# Tuning an antibody against an HPr domain-containing protein

The target is an HPr domain-containing protein from Eubacteriales, possibly a single domain of a longer chain. Its site is a helical surface bordered by loops, with aromatic and aliphatic side chains set among polar ones.

Target sequence: MITKKMFSTINEIQQIQRLASVCPEPVGIHSEDGSIIIDAKSYIGMYAIDFRRPVCIVTESKEFHEAIRDIGKTITD

Starting antibody Fv: VH: EVQLVQSGAEVKKPGESLKISCKGSGYTFTDYVIGWVRQMPGKGLEWMGIIEISNSETRYSPSFQGQVTISADKSITTAYLQWSSLKASDTAMYYCARSPTTIVPIILALWGQGTLVTVSS VL: DIVMTQTPLSSPVTLGQPASISCRSSQSDPNDPRDGVVSWLQQRPGQPPRLLIYEVSNRFSGVPDRFSGSGAGTDFTLKISRVEAEDVGVYYCMQSGEFPFTFGGGTKVEIK

Co-folded model of the target and the binder:
Amino acid sequence: MITKKMFSTINEIQQIQRLASVCPEPVGIHSEDGSIIIDAKSYIGMYAIDFRRPVCIVTESKEFHEAIRDIGKTITD
Amino acid sequence: EVQLVQSGAEVKKPGESLKISCKGSGYTFTDYVIGWVRQMPGKGLEWMGIIEISNSETRYSPSFQGQVTISADKSITTAYLQWSSLKASDTAMYYCARSPTTIVPIILALWGQGTLVTVSS
Amino acid sequence: DIVMTQTPLSSPVTLGQPASISCRSSQSDPNDPRDGVVSWLQQRPGQPPRLLIYEVSNRFSGVPDRFSGSGAGTDFTLKISRVEAEDVGVYYCMQSGEFPFTFGGGTKVEIK
């Protein structure tokens, strides 16, 4: 299950990390081109992602995808 | 009771190895990153690198990559900064500091008392 | 690497008067959500640094309200509304929006 997001503020990124830290399921963040894949629970890993571009949130948690619905801008093609 | 207690001052000669410690207490050690900061005598602060305790991931400043090793032992809630071969230019005060992992930008919120390392021949 | 440039290098201040410390970053990218993540640290004589302000303007727990931070783009400011004797020391700005983290050169606040 994948949600593509564009984040424009540090507060939005903080919200994603906070939700990931309490999510019992694995939560991945993939860079736009797929070249960088990090565990959203990894604090140092978050610095590897280029948030100037859209990112993909990858998790089996339906609850997580619902929780982030209004955080940032959802990118639909 | 939340504190970072660093190992005592060291006097060393060039070429010797050294491992200094930063023991965290009064909190859940694995919920934080530990950063190391150098302050050369009479100078400002320099970020050396960090370790994320929960997963042992490290990131070094380019100026210190390959010059030091940062590590931790979760079982005794202790982080380490280590040199394999000291130089006189390593003479400085070394601080550890922690950042919670619930704030995306790392902030150095709690600091140890410092460890003075003197390297002279 | 982002270079943080502090001014002034020294700020002698009369007790009870305000002090203002400037920090300028070498780059700013308004499209980067982590742009402008700046903290302020205080180092009293003979002591380790202490966090005062994080994320430009947020006072850390236990920090008196005479300390305030502001800024945008490349320009950031720490203000002390009324300097007290315990405020003597060196103040550093720090950016932690991207690796490597970098500090300003420091501003010494002293009583004249």

All structures and outcomes here are computed predictions, plausible but untested by experiment. Numbering runs sequentially along each chain, not by an antibody scheme. Antibody residues are labelled heavy or light, and unlabelled residues belong to the target.

At the start, the heavy chain gathers around Y43 and I44, and its CDR-H3 extends to I10, Q14, Q17 and Y47. The light chain meets Y47 through CDR-L3, while CDR-L1 lies against I10, I13, F51 and R52. Each variant is built on the current lead and compared with it.

## 1. Heavy I103S and light F99W

With heavy I103S and light F99W, predicted binding is about the same, and the starting design stays. Serine keeps the backbone hydrogen bond from heavy 103 to Y43, which needs no particular side chain. Light F99 rested against I44 and Y47, whereas tryptophan only grazes Y47, a loss the pair seems to tolerate.

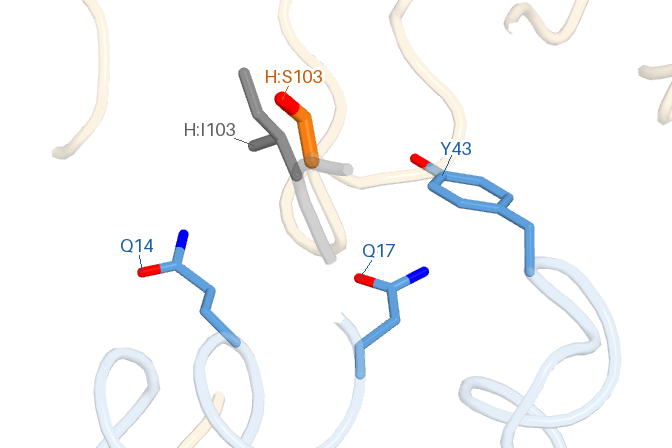
Heavy I103S beside Q14, Q17 and Y43, with the old side chain gray, the new one orange and target residues blue. In every panel, a dashed line is a polar contact in that particular model; the text goes by what most predictions agree on, which may be fewer bonds.

## 2. Heavy V104I

Heavy V104I draws level in the prediction and is not kept. Valine lay against Q14 and Q17; isoleucine reaches Q17, Y43, M46 and Y47, with a backbone hydrogen bond to Q14. Nearby heavy I106 loses its packing against both tyrosines, which may cancel the gain.

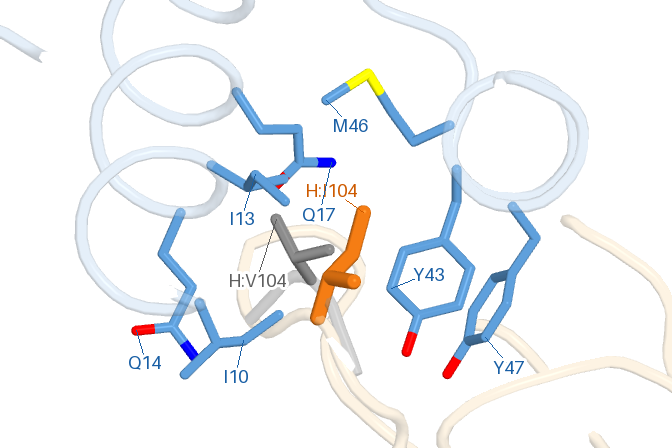
Heavy V104I among Q14, Q17, Y43, M46 and Y47.

## 3. Heavy I106L and light P33Y

Combining heavy I106L with light P33Y makes no real difference in silico, so the current lead stands. Leucine retains the backbone hydrogen bonds to Y43 and Y47 but packs only against Y43. In CDR-L1, tyrosine gives up proline's contacts with S8 and T9 and the backbone bond to I10, lying instead across I10, I13, F51 and R52.

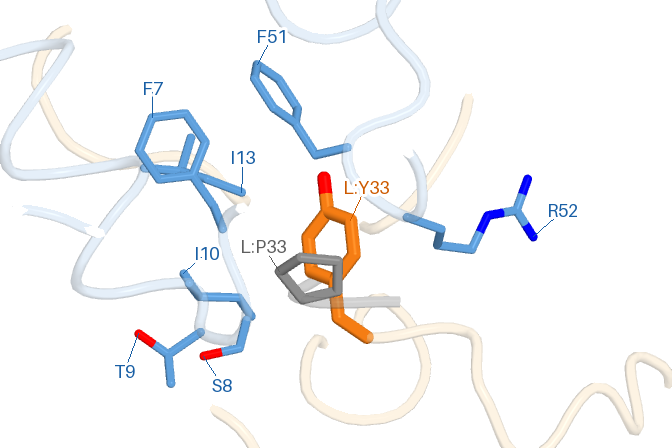
Light P33Y with S8, T9, I10, I13, F51 and R52.

## 4. Heavy E52V and light P33W

Heavy E52V with light P33W leaves the modelled interface about as good, and neither swap is retained. In CDR-H2, valine still touches Y43 and I44 but cannot make glutamate's hydrogen bonds to their backbone. Tryptophan leaves S8 and T9 and covers I10, I13, Y47 and F51. One swap may be compensating for the other.

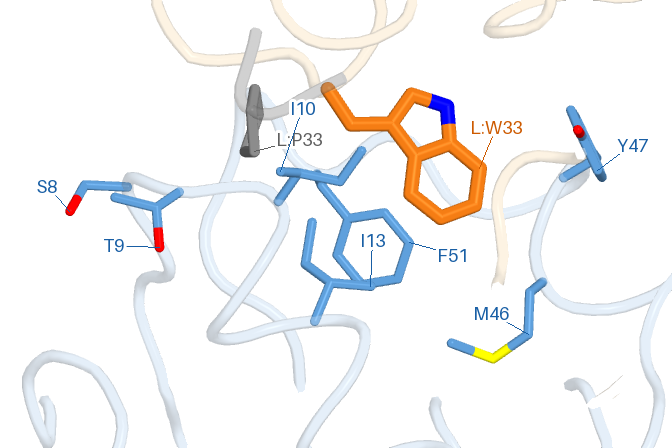
Light P33W near I10, I13, Y47 and F51.

## 5. Heavy I51T and light F99K

The variant carrying heavy I51T and light F99K comes out behind in the prediction and is dropped. Heavy I51 only brushed I44, and threonine makes no lasting contact. Lysine at light 99 keeps Y47 but loses I44. A charge may suit this nonpolar patch poorly, although the heavy swap could also disturb its own loop.

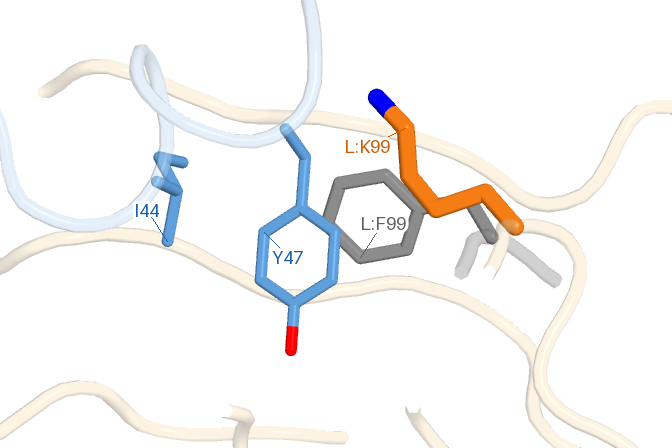
Light F99K beside I44 and Y47.

## 6. Light P33Q

Light P33Q is predicted to weaken binding and is discarded. Glutamine touches T9 and R52 and hydrogen-bonds to the F51 backbone, but proline's packing against I13 and F51 is gone, as is the bond from light R34 to I49. Tyrosine and tryptophan both kept I13 and F51 covered, suggesting that this nonpolar contact matters more than proline itself.

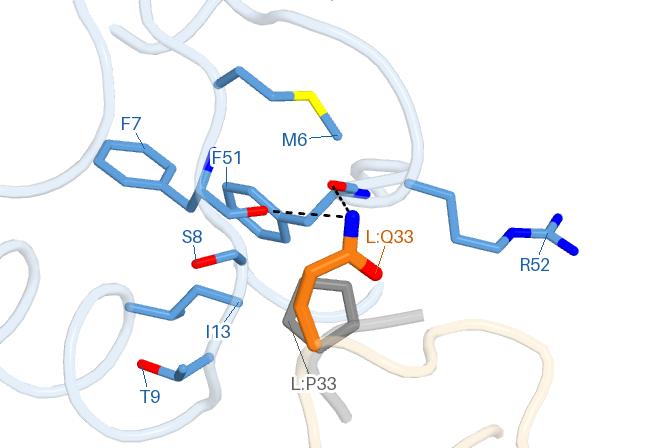
Light P33Q with T9, I13, F51 and R52.

## 7. Heavy I106T

With heavy I106T, the modelled interface improves, and this variant becomes the current lead. The smaller threonine keeps the backbone hydrogen bonds to Y43 and Y47 while giving up packing against them. Other heavy contacts with S42 and Y43 lapse, but heavy I103 settles against Q14, Q17 and R18. The benefit may therefore come from a reseating of CDR-H3.

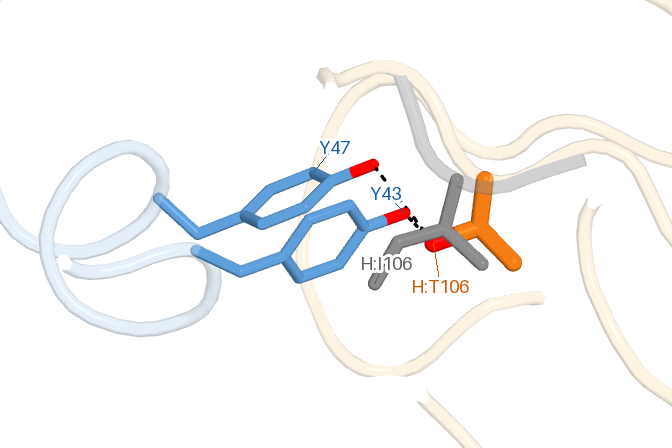
Heavy I106T beside Y43 and Y47.

## 8. Heavy T58M and light F99E

Heavy T58M together with light F99E underperforms in silico and is set aside. Heavy 58 skims I44 before and after. Glutamate at light 99, like lysine, holds Y47 and loses I44. Since the tryptophan variant also lost I44 without penalty, charge of either sign is a likelier problem, though no swap here was tested alone.

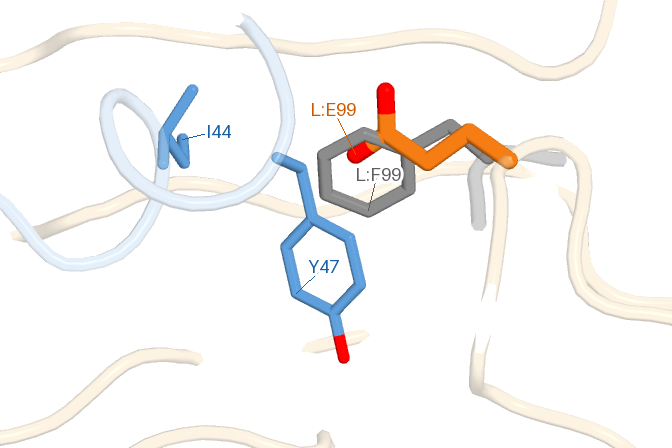
Light F99E beside I44 and Y47.

## 9. Light D29L

After light D29L, predicted binding is weaker, so aspartate stays. It formed a salt bridge with R52, whereas leucine finds no stable partner. Light D32 also loses R52, and light P33 loses S8 and T9, suggesting that the charge pair helps hold CDR-L1 in place.

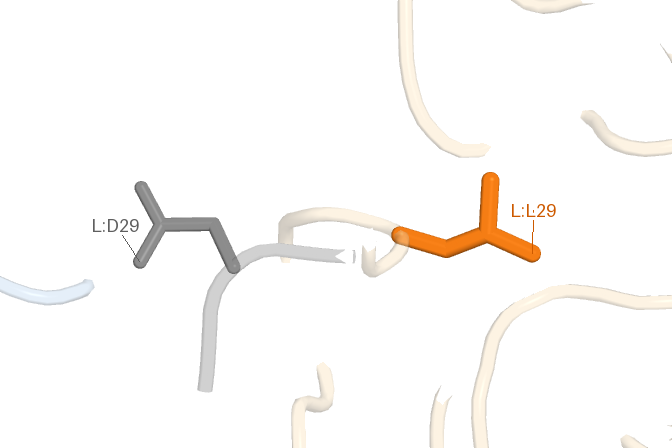
Light D29L, with the old binder laid onto the new pose and no target residue near enough to draw.

## 10. Heavy E52I

Heavy E52I makes the modelled interface deteriorate sharply and is rejected. Isoleucine still meets Y43 and I44 but loses S42 and the hydrogen bonds to the Y43 and I44 backbone. Covering backbone amides without offering an acceptor is probably costly. Valine lost the same bonds with no net penalty, but on an earlier lead and alongside light P33W, which may have masked the cost.

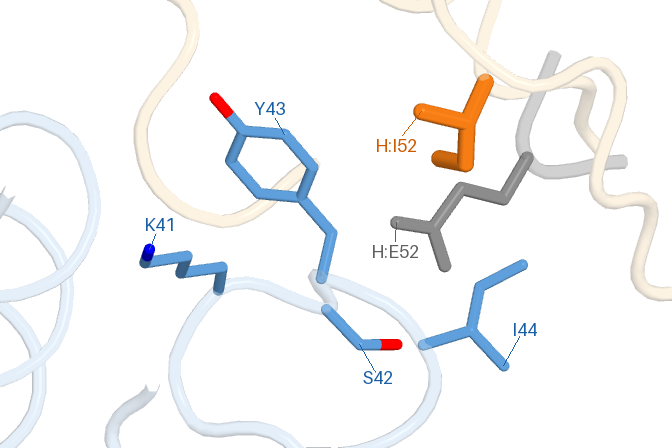
Heavy E52I facing K41, S42, Y43 and I44.

## 11. Light R34W

Light R34W is predicted to strengthen binding and joins heavy I106T in the current lead. Arginine touched F51 and hydrogen-bonded to the backbone of M46 and I49. Tryptophan trades those bonds for packing across I10, I13, M46, Y47 and F51. Its broad ring probably suits this hydrophobic cluster better than a charged group that must shed water to enter.

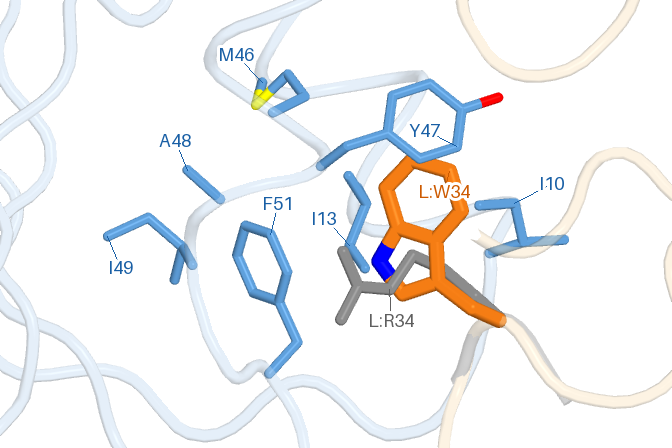
Light R34W among I10, I13, M46, Y47, I49 and F51.

## 12. Heavy S99N and heavy T106I

Heavy S99N plus the reversion heavy T106I comes out ahead in the prediction, and both are carried forward. Serine had no stable target contact; the longer asparagine hydrogen-bonds to Y43. Isoleucine again packs against Y43 and Y47, with the backbone bond at heavy 106 now going to Y47 instead of Y43.

The backbones of heavy D31, T101 and T102 also gain bonds to Y43, while that of heavy P105 loses its own. Better enclosure of this tyrosine may explain the result, but neither swap can be credited alone.

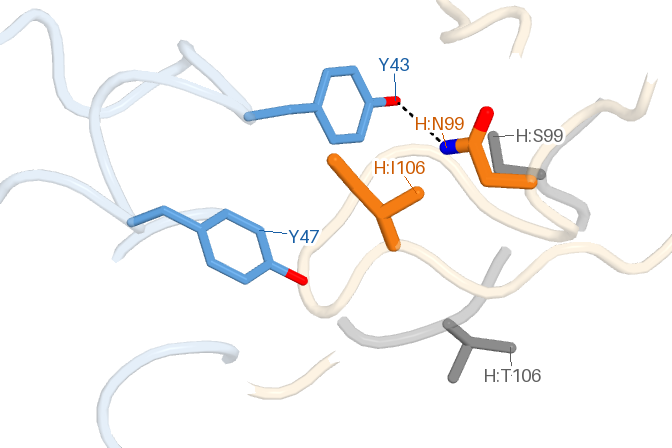
Heavy T106I and heavy S99N around Y43 and Y47.

## 13. Light G97F and light F101Y

With light G97F and light F101Y, predicted binding is far weaker, and both are discarded. Light 97 remains marginal to Y47, while the new tyrosine keeps its packing there and adds a hydrogen bond. However, light W34 loses F51 and heavy T101 loses its bond to Y43. Added bulk, or the loss of a flexible glycine, may distort CDR-L3 and its neighbours.

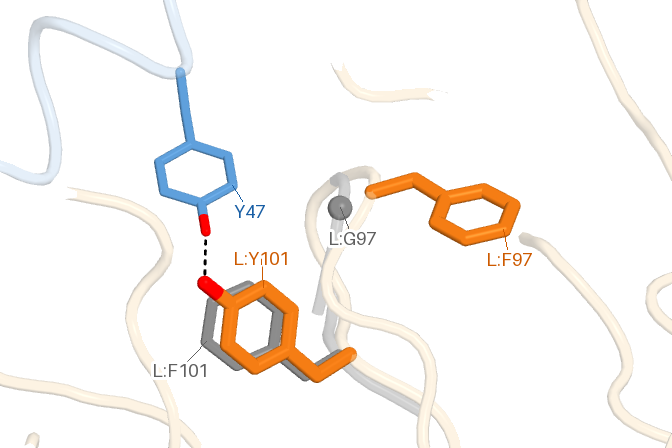
Light F101Y and light G97F near Y47.

## 14. Heavy T58S

Heavy T58S leaves the prediction essentially unchanged and is not adopted. Both side chains only skim I44, so threonine's methyl group appears to matter little.

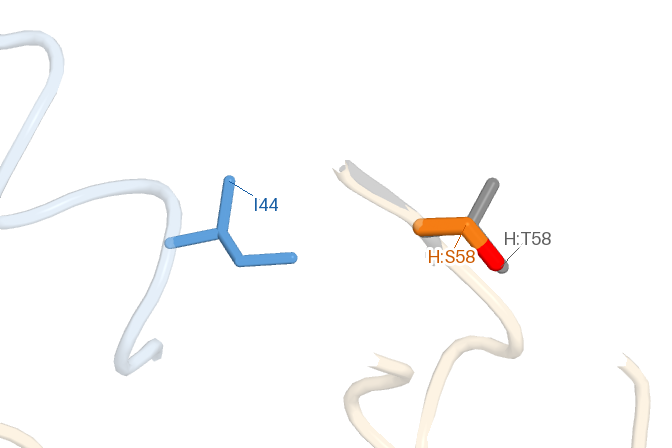
Heavy T58S near I44.

## 15. Heavy V33Y

Heavy V33Y underperforms in silico, and valine remains. Either side chain at this CDR-H1 position rests against Y43, so the contacts do not explain the decline.

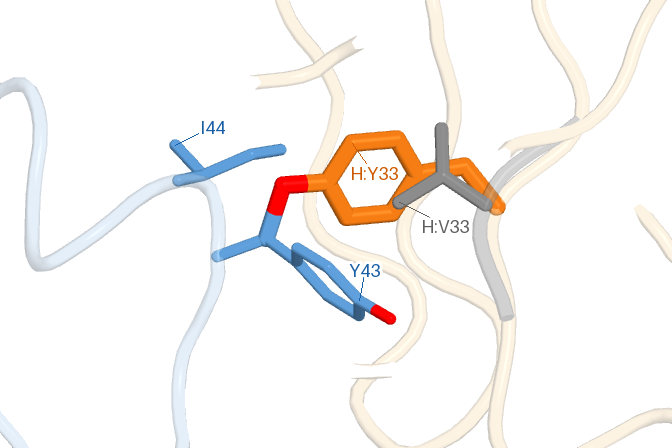
Heavy V33Y beside Y43 and I44.

## 16. Heavy V104Y

Heavy V104Y falls far behind in the prediction and is dropped. The backbone bonds to Q14 and Q17 survive, but packing shifts from Q17, Y43 and M46 to I13, M46 and Y47. Light W34 loses M46 and Y47, and the light D29 salt bridge to R52 breaks. The tyrosine seems to compete with that tryptophan for the same surface.

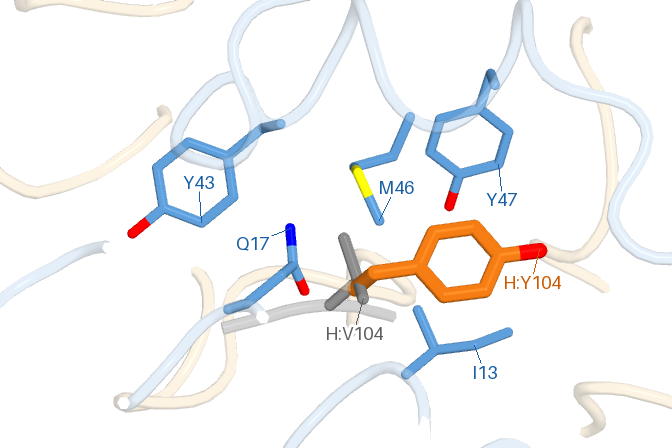
Heavy V104Y among I13, Q17, Y43, M46 and Y47.

## 17. Heavy V104I

On the current lead, heavy V104I again leaves predicted binding about level, so valine stays. Isoleucine preserves valine's contacts with Q14, Q17, Y43 and M46 and adds I10. The extra carbon apparently fits without bringing a clear benefit.

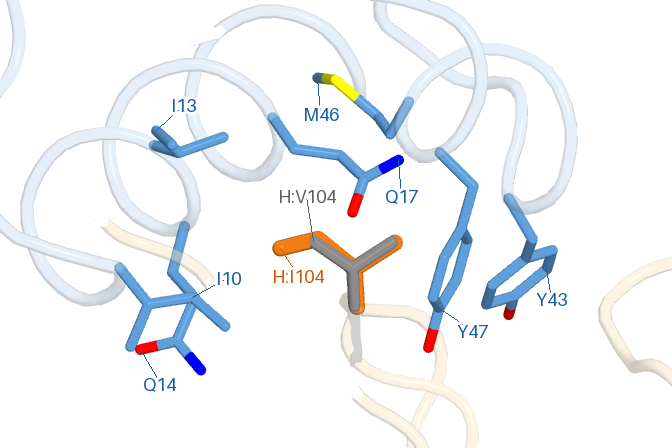
Heavy V104I with I10, Q14, Q17, Y43 and M46.

## The resulting design

The best design is variant 12, which comes out far ahead of the start in the prediction. It differs only by light R34W and heavy S99N, since heavy 106 has returned to isoleucine.

Final sequence: VH: EVQLVQSGAEVKKPGESLKISCKGSGYTFTDYVIGWVRQMPGKGLEWMGIIEISNSETRYSPSFQGQVTISADKSITTAYLQWSSLKASDTAMYYCARNPTTIVPIILALWGQGTLVTVSS VL: DIVMTQTPLSSPVTLGQPASISCRSSQSDPNDPWDGVVSWLQQRPGQPPRLLIYEVSNRFSGVPDRFSGSGAGTDFTLKISRVEAEDVGVYYCMQSGEFPFTFGGGTKVEIK

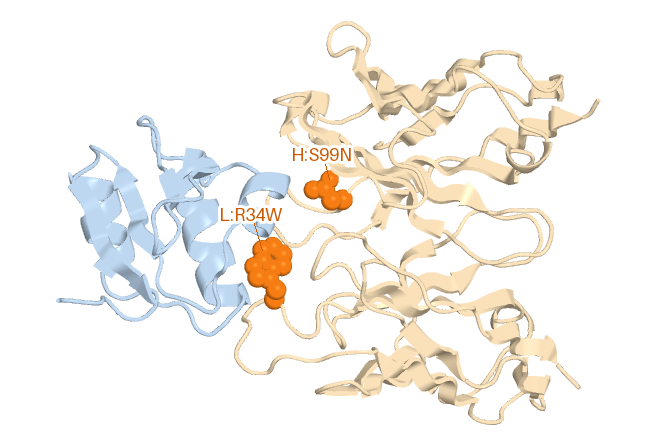
The final complex, with the target pale blue, the binder pale orange and the side chains that differ from the start as orange spheres.

## What this target wants

The predictions favor a large aromatic at light 34 against I10, M46, Y47 and F51. Beside it, they favor a ring at light 33 covering I13 and F51, and an acid at light 29 to pair with R52.

Around Y43, they favor glutamate at heavy 52 to accept hydrogen bonds from the target backbone, and asparagine at heavy 99 together with isoleucine at heavy 106. Threonine did better at heavy 106 in the starting background, so that choice may depend on its neighbours. Heavy 33 and heavy 104 do best with modest aliphatic side chains.

The predictions argue against tyrosine at those last two positions, against glutamine at light 33, and against simply replacing either key acid with a hydrophobe. On the evidence of paired swaps, they also disfavor charge at light 99 and enlarging light 97 and light 101 together. Extra bulk appears useful where it covers available hydrophobic surface, and costly where it displaces a neighbour already doing that job.